User: The target is a MoaD/ThiS family protein from a Desulfurococcaceae archaeon.

Target sequence: MVVVRLHGVLKEEVGLKELEVDGANLGEVLQKLPDKAREILRKYSKYLVFLVSGRVVYDTGTPLKPEDVVDVTLFVGGGST

Starting nanobody, numbered sequentially along the chain: QVQLVETGGGLVQAGGSLRLSCAASGNTDNILVGGWFRQAPGKQRELVAAIYSNGHIQYADSVKGRFTISRDNTKGSVYLQMNSLKPEDTAVYYCAALALSGSRYAREYWGRGTQVTVSS

Predicted structure:
């Protein structure tokens, strides 16, 4: 199980800070998120920044291990300064 | 903490060029993404261009092919070369950075903005 953490407005709109999902890569993990989380991430898709254990990634094929943490945040200028 | 200072804005005729510069200072070693946003009067702020720490570059569709983002890794400066400017590019341009805060959290830092005005 990989831990997915949502930050800022993503956390607020989804209503959850953390989610656990199975997946061998970033794309699989994102596809297995609950429907509400997937809807919100799609809404902000142009602005998403993914971190895998502290490293920025952009490729959905990025492999994940069970100890990895995926942080999802925004680079959107959405009022957090 | 990261401080960002924009320079290079101004008034230019359509078809002209401007180069924006963003100087970053403070704790810049943890910057993950640097880039430019813009906000025109009555419109929402939008991403113009971003450059990731791993070299990945992203542009808004409306500026692709006309604008070029670059980074001086030695100085931590980020630049936006704006060519073939159109009146619709008129906006306040903000330099922004996403930086790690602690081990797993990221925070946005913003400059004060620089006005770019493109006259027809």
């Amino acid at each position: 199980m990989v831990v997915v953490r949502l930050h800022g407005v993503l956390k607020e709109e989804v209503g959850l800070k953390e989610l656990e999902v199975d997946g061998a890569n970033l794309g699989e993990v994102l596809q297995k998120l609950p429907d509400k989380a997937r809807e919100i991430l799609r809404k902000y898709s142009k602005y998403l920044v993914f971190l895998v254990s502290g490293r920025v990634v952009y490729d959905t094929g990025t492999p994940l291990k069970p100890e990895d943490v995926v942080d999802v945040t925004l680079f959107v200028g959405g009022g957090s300064t | 903490q990261v401080q960002l200072v924009e320079t290079g804005g101004g008034l230019v005729q359509a078809g002209g060029s401007l180069r924006l510069s963003c100087a970053a200072s403070g704790n810049t070693d943890n910057i993950l993404v640097g880039g430019w946003f813009r906000q025109a009067p009555g419109k929402q702020r939008e991403l113009v261009a971003a450059i990731y720490s791993n070299g990945h570059i992203q542009y808004a569709d409306s500026v692709k092919g006309r604008f070029t983002i670059s980074r001086d890794n030695t100085k931590g400066s980020v630049y936006l070369q704006m060519n073939s400017l159109k009146p619709e590019d008129t906006a306040v341009y903000y330099c922004a950075a996403l930086a790690l805060s602690g081990s797993r959290y990221a925070r946005e830092y913003w400059g004060r903005g620089t006005q770019v005005t493109v006259s027809s």

Reply: All structures and binding outcomes here are computed, not measured.

User: The first trial is Y105E/E108Q, in CDR3. Would the binder hold the target more firmly?

Reply: Yes, more firmly, by prediction, and this becomes the incumbent. The starting design has no reliable pose. Now Q108 rests against target F75 and hydrogen-bonds to the backbone of target V76, while E105 makes no lasting contact. An amide can donate a hydrogen bond where a carboxylate cannot, but the substitutions come together, so neither earns the credit alone.

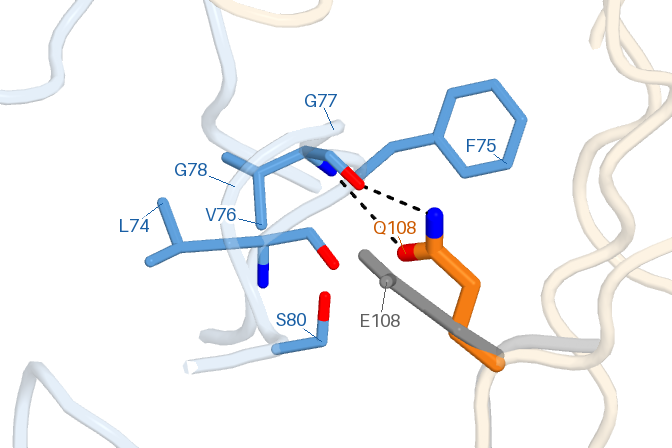
E108Q near target F75, V76 and G77, with the old side chain gray, the new one orange and target residues blue. Throughout, dashed lines are the polar contacts of just the one model drawn; only those that persist from model to model count as bonds in the text.

User: After G35Y, in CDR1, how well does it bind?

Reply: Probably far less well, so the incumbent stays. G35 only grazes target F75, and with tyrosine the model cannot place the binder with confidence. A large ring may crowd the space that F75 needs.

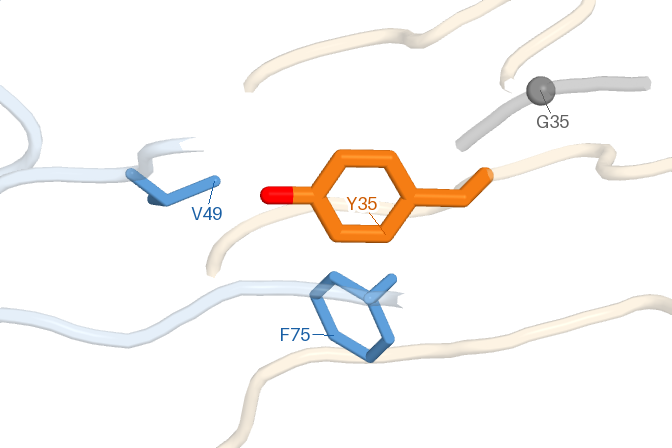
G35Y beside target V49 and F75.

User: Does Y52G/H56N, in CDR2, hurt binding?

Reply: Yes, it is predicted to hurt, and is dropped. In the incumbent, Y52 hydrogen-bonds to the backbone of target L48 and leans on target V56, while H56 lies against target Y58. The variant has no dependable pose. Losing both rings plausibly removes useful packing, though their separate costs are unknown.

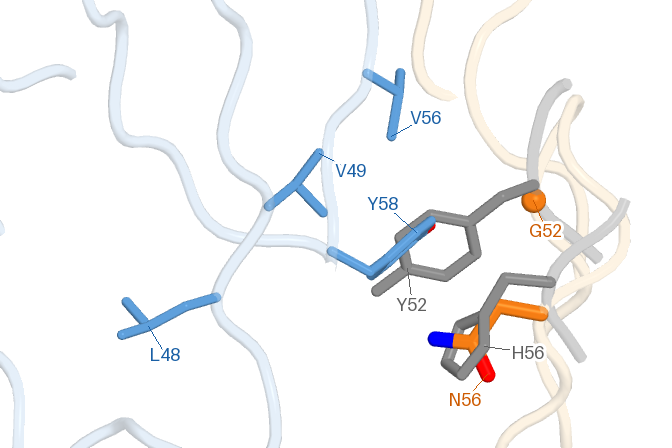
Y52G/H56N with target L48, V49, V56 and Y58.

User: If we swap in A106L, in CDR3, does it hold any differently?

Reply: Not really; the prediction is about the same, and alanine stays. A106 just brushes target T73, whereas leucine packs against target H7 and T73, and binder L98 also meets T73. There seems to be room for a larger nonpolar group, but the added contact brings no clear benefit.

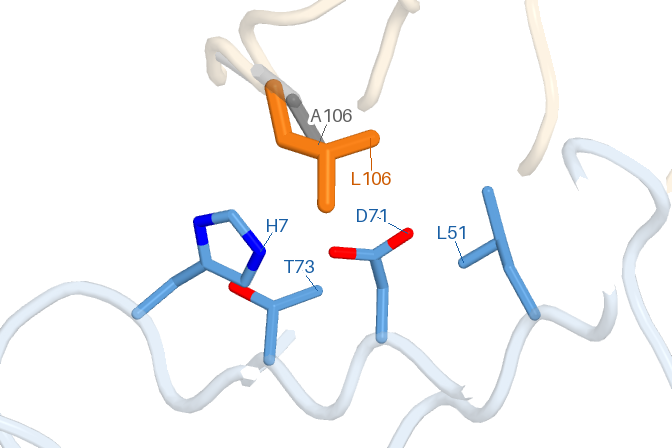
A106L among target H7, L51, D71 and T73.

User: Would L32V, in CDR1, give a firmer hold?

Reply: Yes, the predicted hold is firmer, making this the incumbent. Valine touches target L51 and V56, just as leucine does. The gains lie elsewhere: binder Y52 meets target V49, binder L100 meets target D71, and the backbone of binder G102 hydrogen-bonds to target R5. The shorter side chain may let neighboring loops settle closer while still suiting this hydrophobic patch.

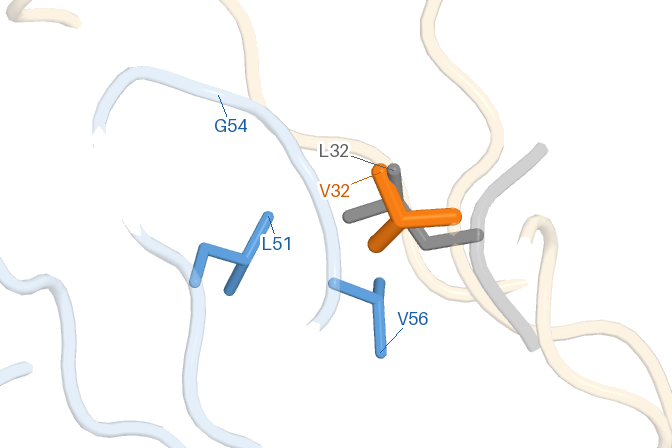
L32V beside target L51, G54 and V56.

User: How well does it bind after A106N?

Reply: Probably less well, so it is set aside. In the current incumbent, A106 packs on target H7 and T73 and makes a backbone hydrogen bond to H7. Asparagine keeps only T73, and binder N54 loses its packing on target V56. Since leucine is tolerated here, polarity is a likelier problem than size.

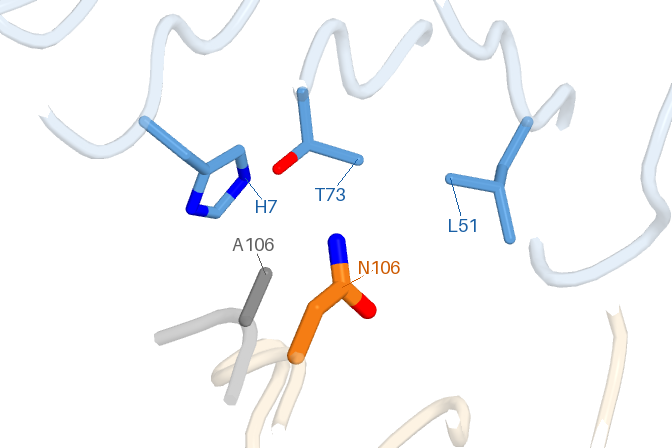
A106N near target H7, L51 and T73.

User: Does H56V hurt binding?

Reply: No, predicted binding is essentially unchanged, and histidine stays. Either side chain lies against target Y58, suggesting that simple packing suffices here, without a ring.

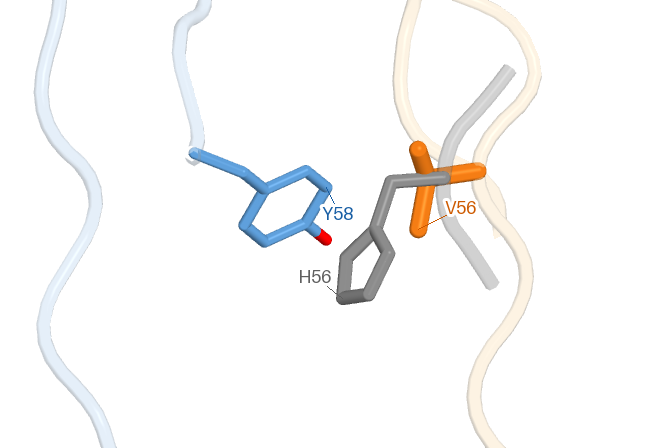
H56V next to target Y58.

User: With G35R swapped in, is the hold any different?

Reply: Yes, it is predicted to lose much of its hold, and is discarded. Glycine's light touch on target F75 gives way to no trustworthy pose. Arginine and tyrosine differ chemically but are both large, which points to a lack of room.

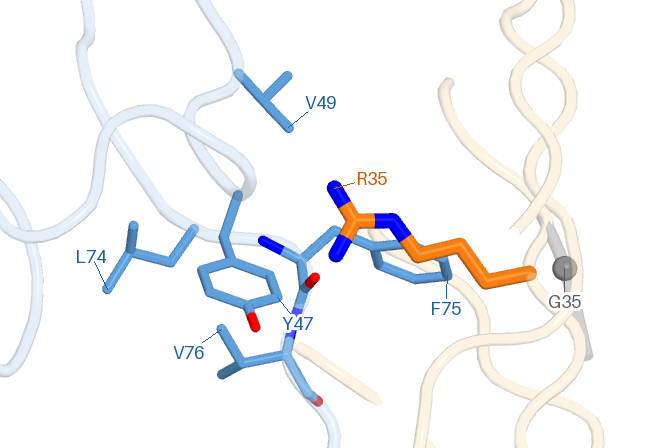
G35R laid onto the earlier design's pose, near target V49, L74, F75 and V76.

User: Would A106L hold more firmly now that V32 is in place?

Reply: No, it is modelled to hold about as firmly, so the incumbent stands. Leucine keeps alanine's packing on target H7 and T73 and adds L51 and D71, but lacks the backbone bond to H7. Binder L100 leaves D71, binder G102 loses its bond to target R5, and binder E105 loses a salt bridge with target K11. Binder R104 now presses against the like-charged R5. The gains and losses appear to cancel.

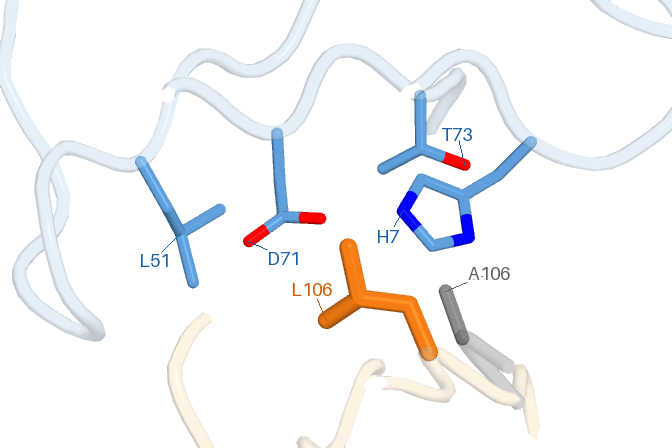
A106L on the V32 background, with target H7, L51, D71 and T73.

User: How well does it bind after L98N/S103E, both in CDR3?

Reply: Probably less well, and the pair is dropped. L98 packs against target V49 and F75, and S103 grazes target R5, but the variant has no convincing pose. An amide on that hydrophobic surface could cost more than a glutamate near R5 offers, although this trial cannot separate the two.

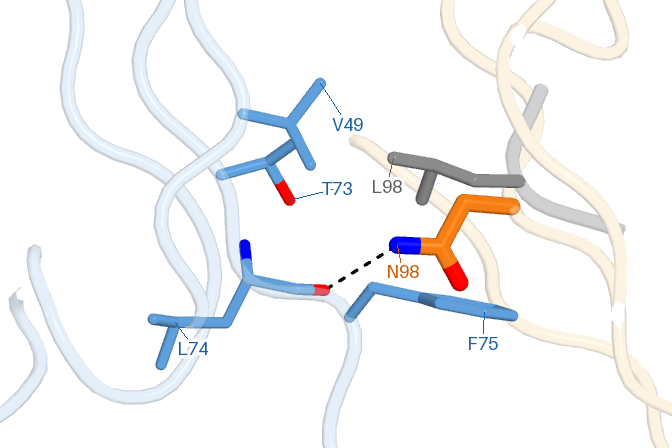
L98N near target V49, T73, L74 and F75.

User: Does L98V/A106L hurt binding?

Reply: No, it is predicted to help, and becomes the incumbent. V98 keeps target F75 but gives up V49. L106 retains the backbone bond to target H7 and the packing on H7 and T73, and adds L51. Meanwhile binder L100 leaves target L51 and D71, binder G102 loses its bond to target R5, and binder R104 approaches R5's positive charge. A106L alone is neutral in the same background, so the gain seems to need V98, by itself or by making room for L106.

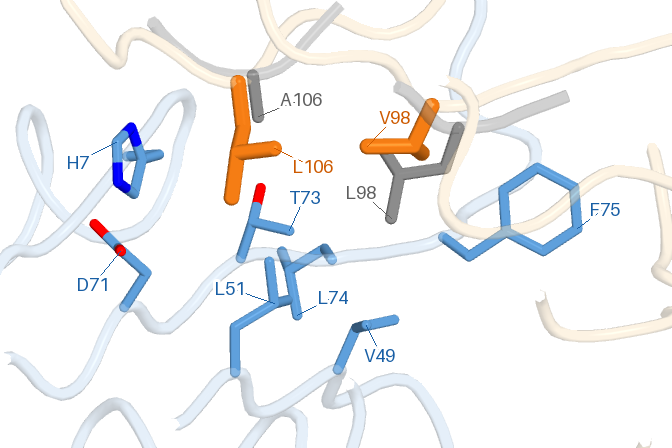
L98V/A106L with target H7, V49, L51, T73 and F75.

User: If we swap in V33G, in CDR1, does the hold change?

Reply: Yes, the computed hold falls sharply, so valine stays. V33 packs on target F75, whereas glycine makes no stable contact. Binder L47 shifts from F75 to target Y47, and binder L106 loses its bond to target H7. Binder Q58 and Q108 gain hydrogen bonds to the backbones of target K46 and L74, respectively, but these apparently cannot replace the nonpolar enclosure of F75.

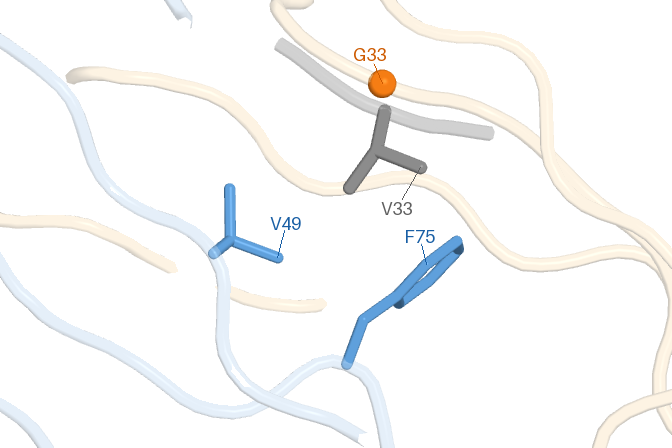
V33G beside target V49 and F75.

User: Would G34P, next door, hold more firmly?

Reply: No, far less firmly in the prediction, and it is not kept. Glycine and proline both only skim target F75, so the contacts do not explain the drop. Proline may disturb the binder's fold by restricting its backbone and removing an amide hydrogen.

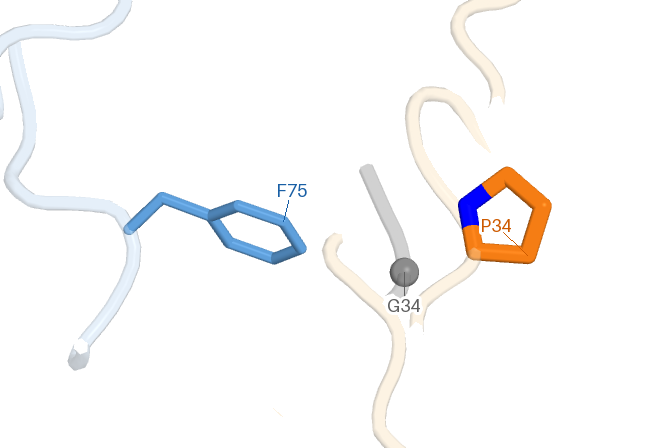
G34P near target F75.

User: After A50D/L106Q, in CDR2 and CDR3, how well does it bind?

Reply: Probably far less well, leaving the incumbent in place. A50 packs on target F75, and L106 on target H7, L51 and T73, with its backbone bond to H7. The variant cannot be placed reliably. Burying a charge against F75 is likely costly, and glutamine may share asparagine's problem at 106; either or both could be responsible.

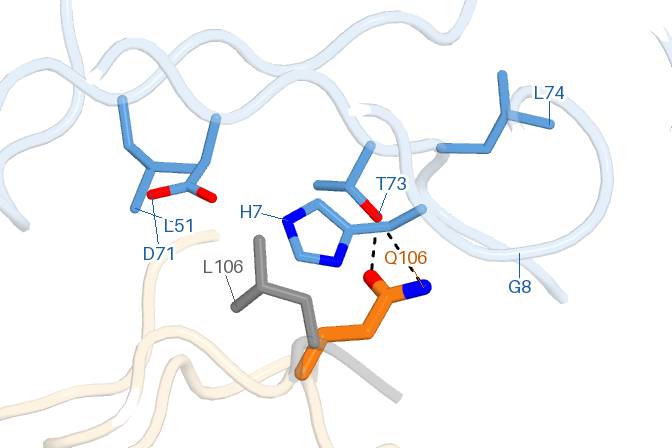
L106Q among target H7, L51, D71 and T73.

User: Does L100W, in CDR3, hurt binding?

Reply: No, the prediction is that it helps, and it becomes the incumbent. L100 has had no consistent target contact since L98V/A106L. Tryptophan reaches target H7, L51 and D71. Its broad ring plausibly covers a partly polar, partly hydrophobic surface that leucine no longer reaches.

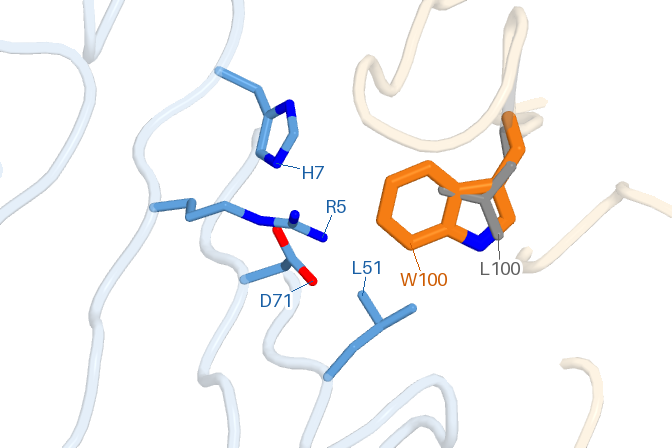
L100W with target R5, H7, L51 and D71.

User: With N54D swapped in, in CDR2, does it hold any differently?

Reply: Yes, it is expected to hold better, and is carried forward. N54 packs on target V56 and hydrogen-bonds to its backbone. D54 instead packs on and hydrogen-bonds to target Y58, which binder Y52 now touches too. A carboxylate is a good acceptor for a tyrosine hydroxyl, which may explain the preference.

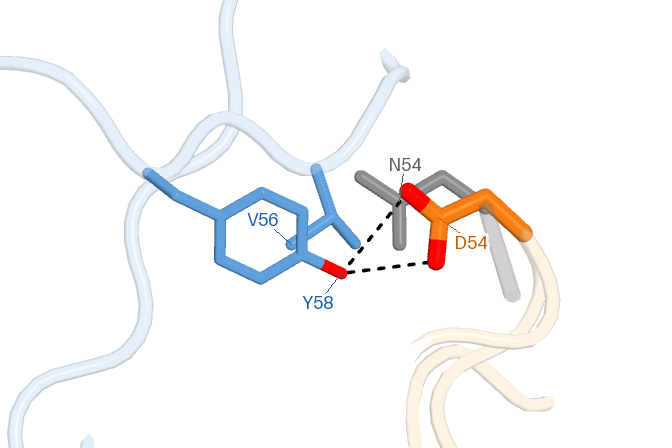
N54D near target V56 and Y58.

User: Which design is best overall?

Reply: That last incumbent, carrying L32V/N54D/L98V/L100W/Y105E/A106L/E108Q. It has a confidently modelled interface and is predicted to bind far better than the start.

Final sequence: QVQLVETGGGLVQAGGSLRLSCAASGNTDNIVVGGWFRQAPGKQRELVAAIYSDGHIQYADSVKGRFTISRDNTKGSVYLQMNSLKPEDTAVYYCAAVAWSGSRELRQYWGRGTQVTVSS

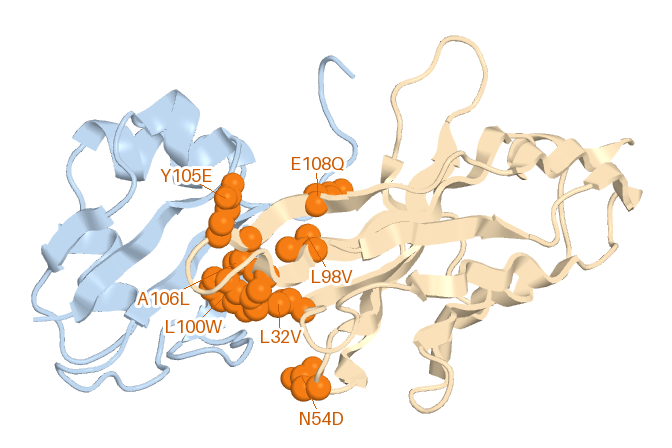
The final complex, with the target pale blue, the binder pale orange and side chains that differ from the start as orange spheres.

User: What does this target want from a binder?

Reply: The predictions favor a snug, mostly nonpolar enclosure for target F75, formed by binder V33, F37, L47, A50, A96, V98 and Q108. Just beyond it, binder F37 and W110 cover target V76 and G77, binder R45 meets G77, and Q108 hydrogen-bonds to the V76 backbone.

Around target H7, L51, D71 and T73, they favor a broad aromatic at binder position 100, valine over leucine at 32, and a nonpolar residue at 106, with leucine there accompanied by V98. At target Y58, they favor an acceptor such as binder D54, supported by packing from Y52 and from histidine or valine at 56. Binder R104 forms a salt bridge with target E18 but sits near the like-charged R5, and its net value is untested.

They disfavor bulk at binder position 35, proline at 34, glycine at 33 and asparagine at 106. Polar residues at 50 and 98 and removal of the ring at 52 also look unfavorable, though that evidence comes only from paired substitutions.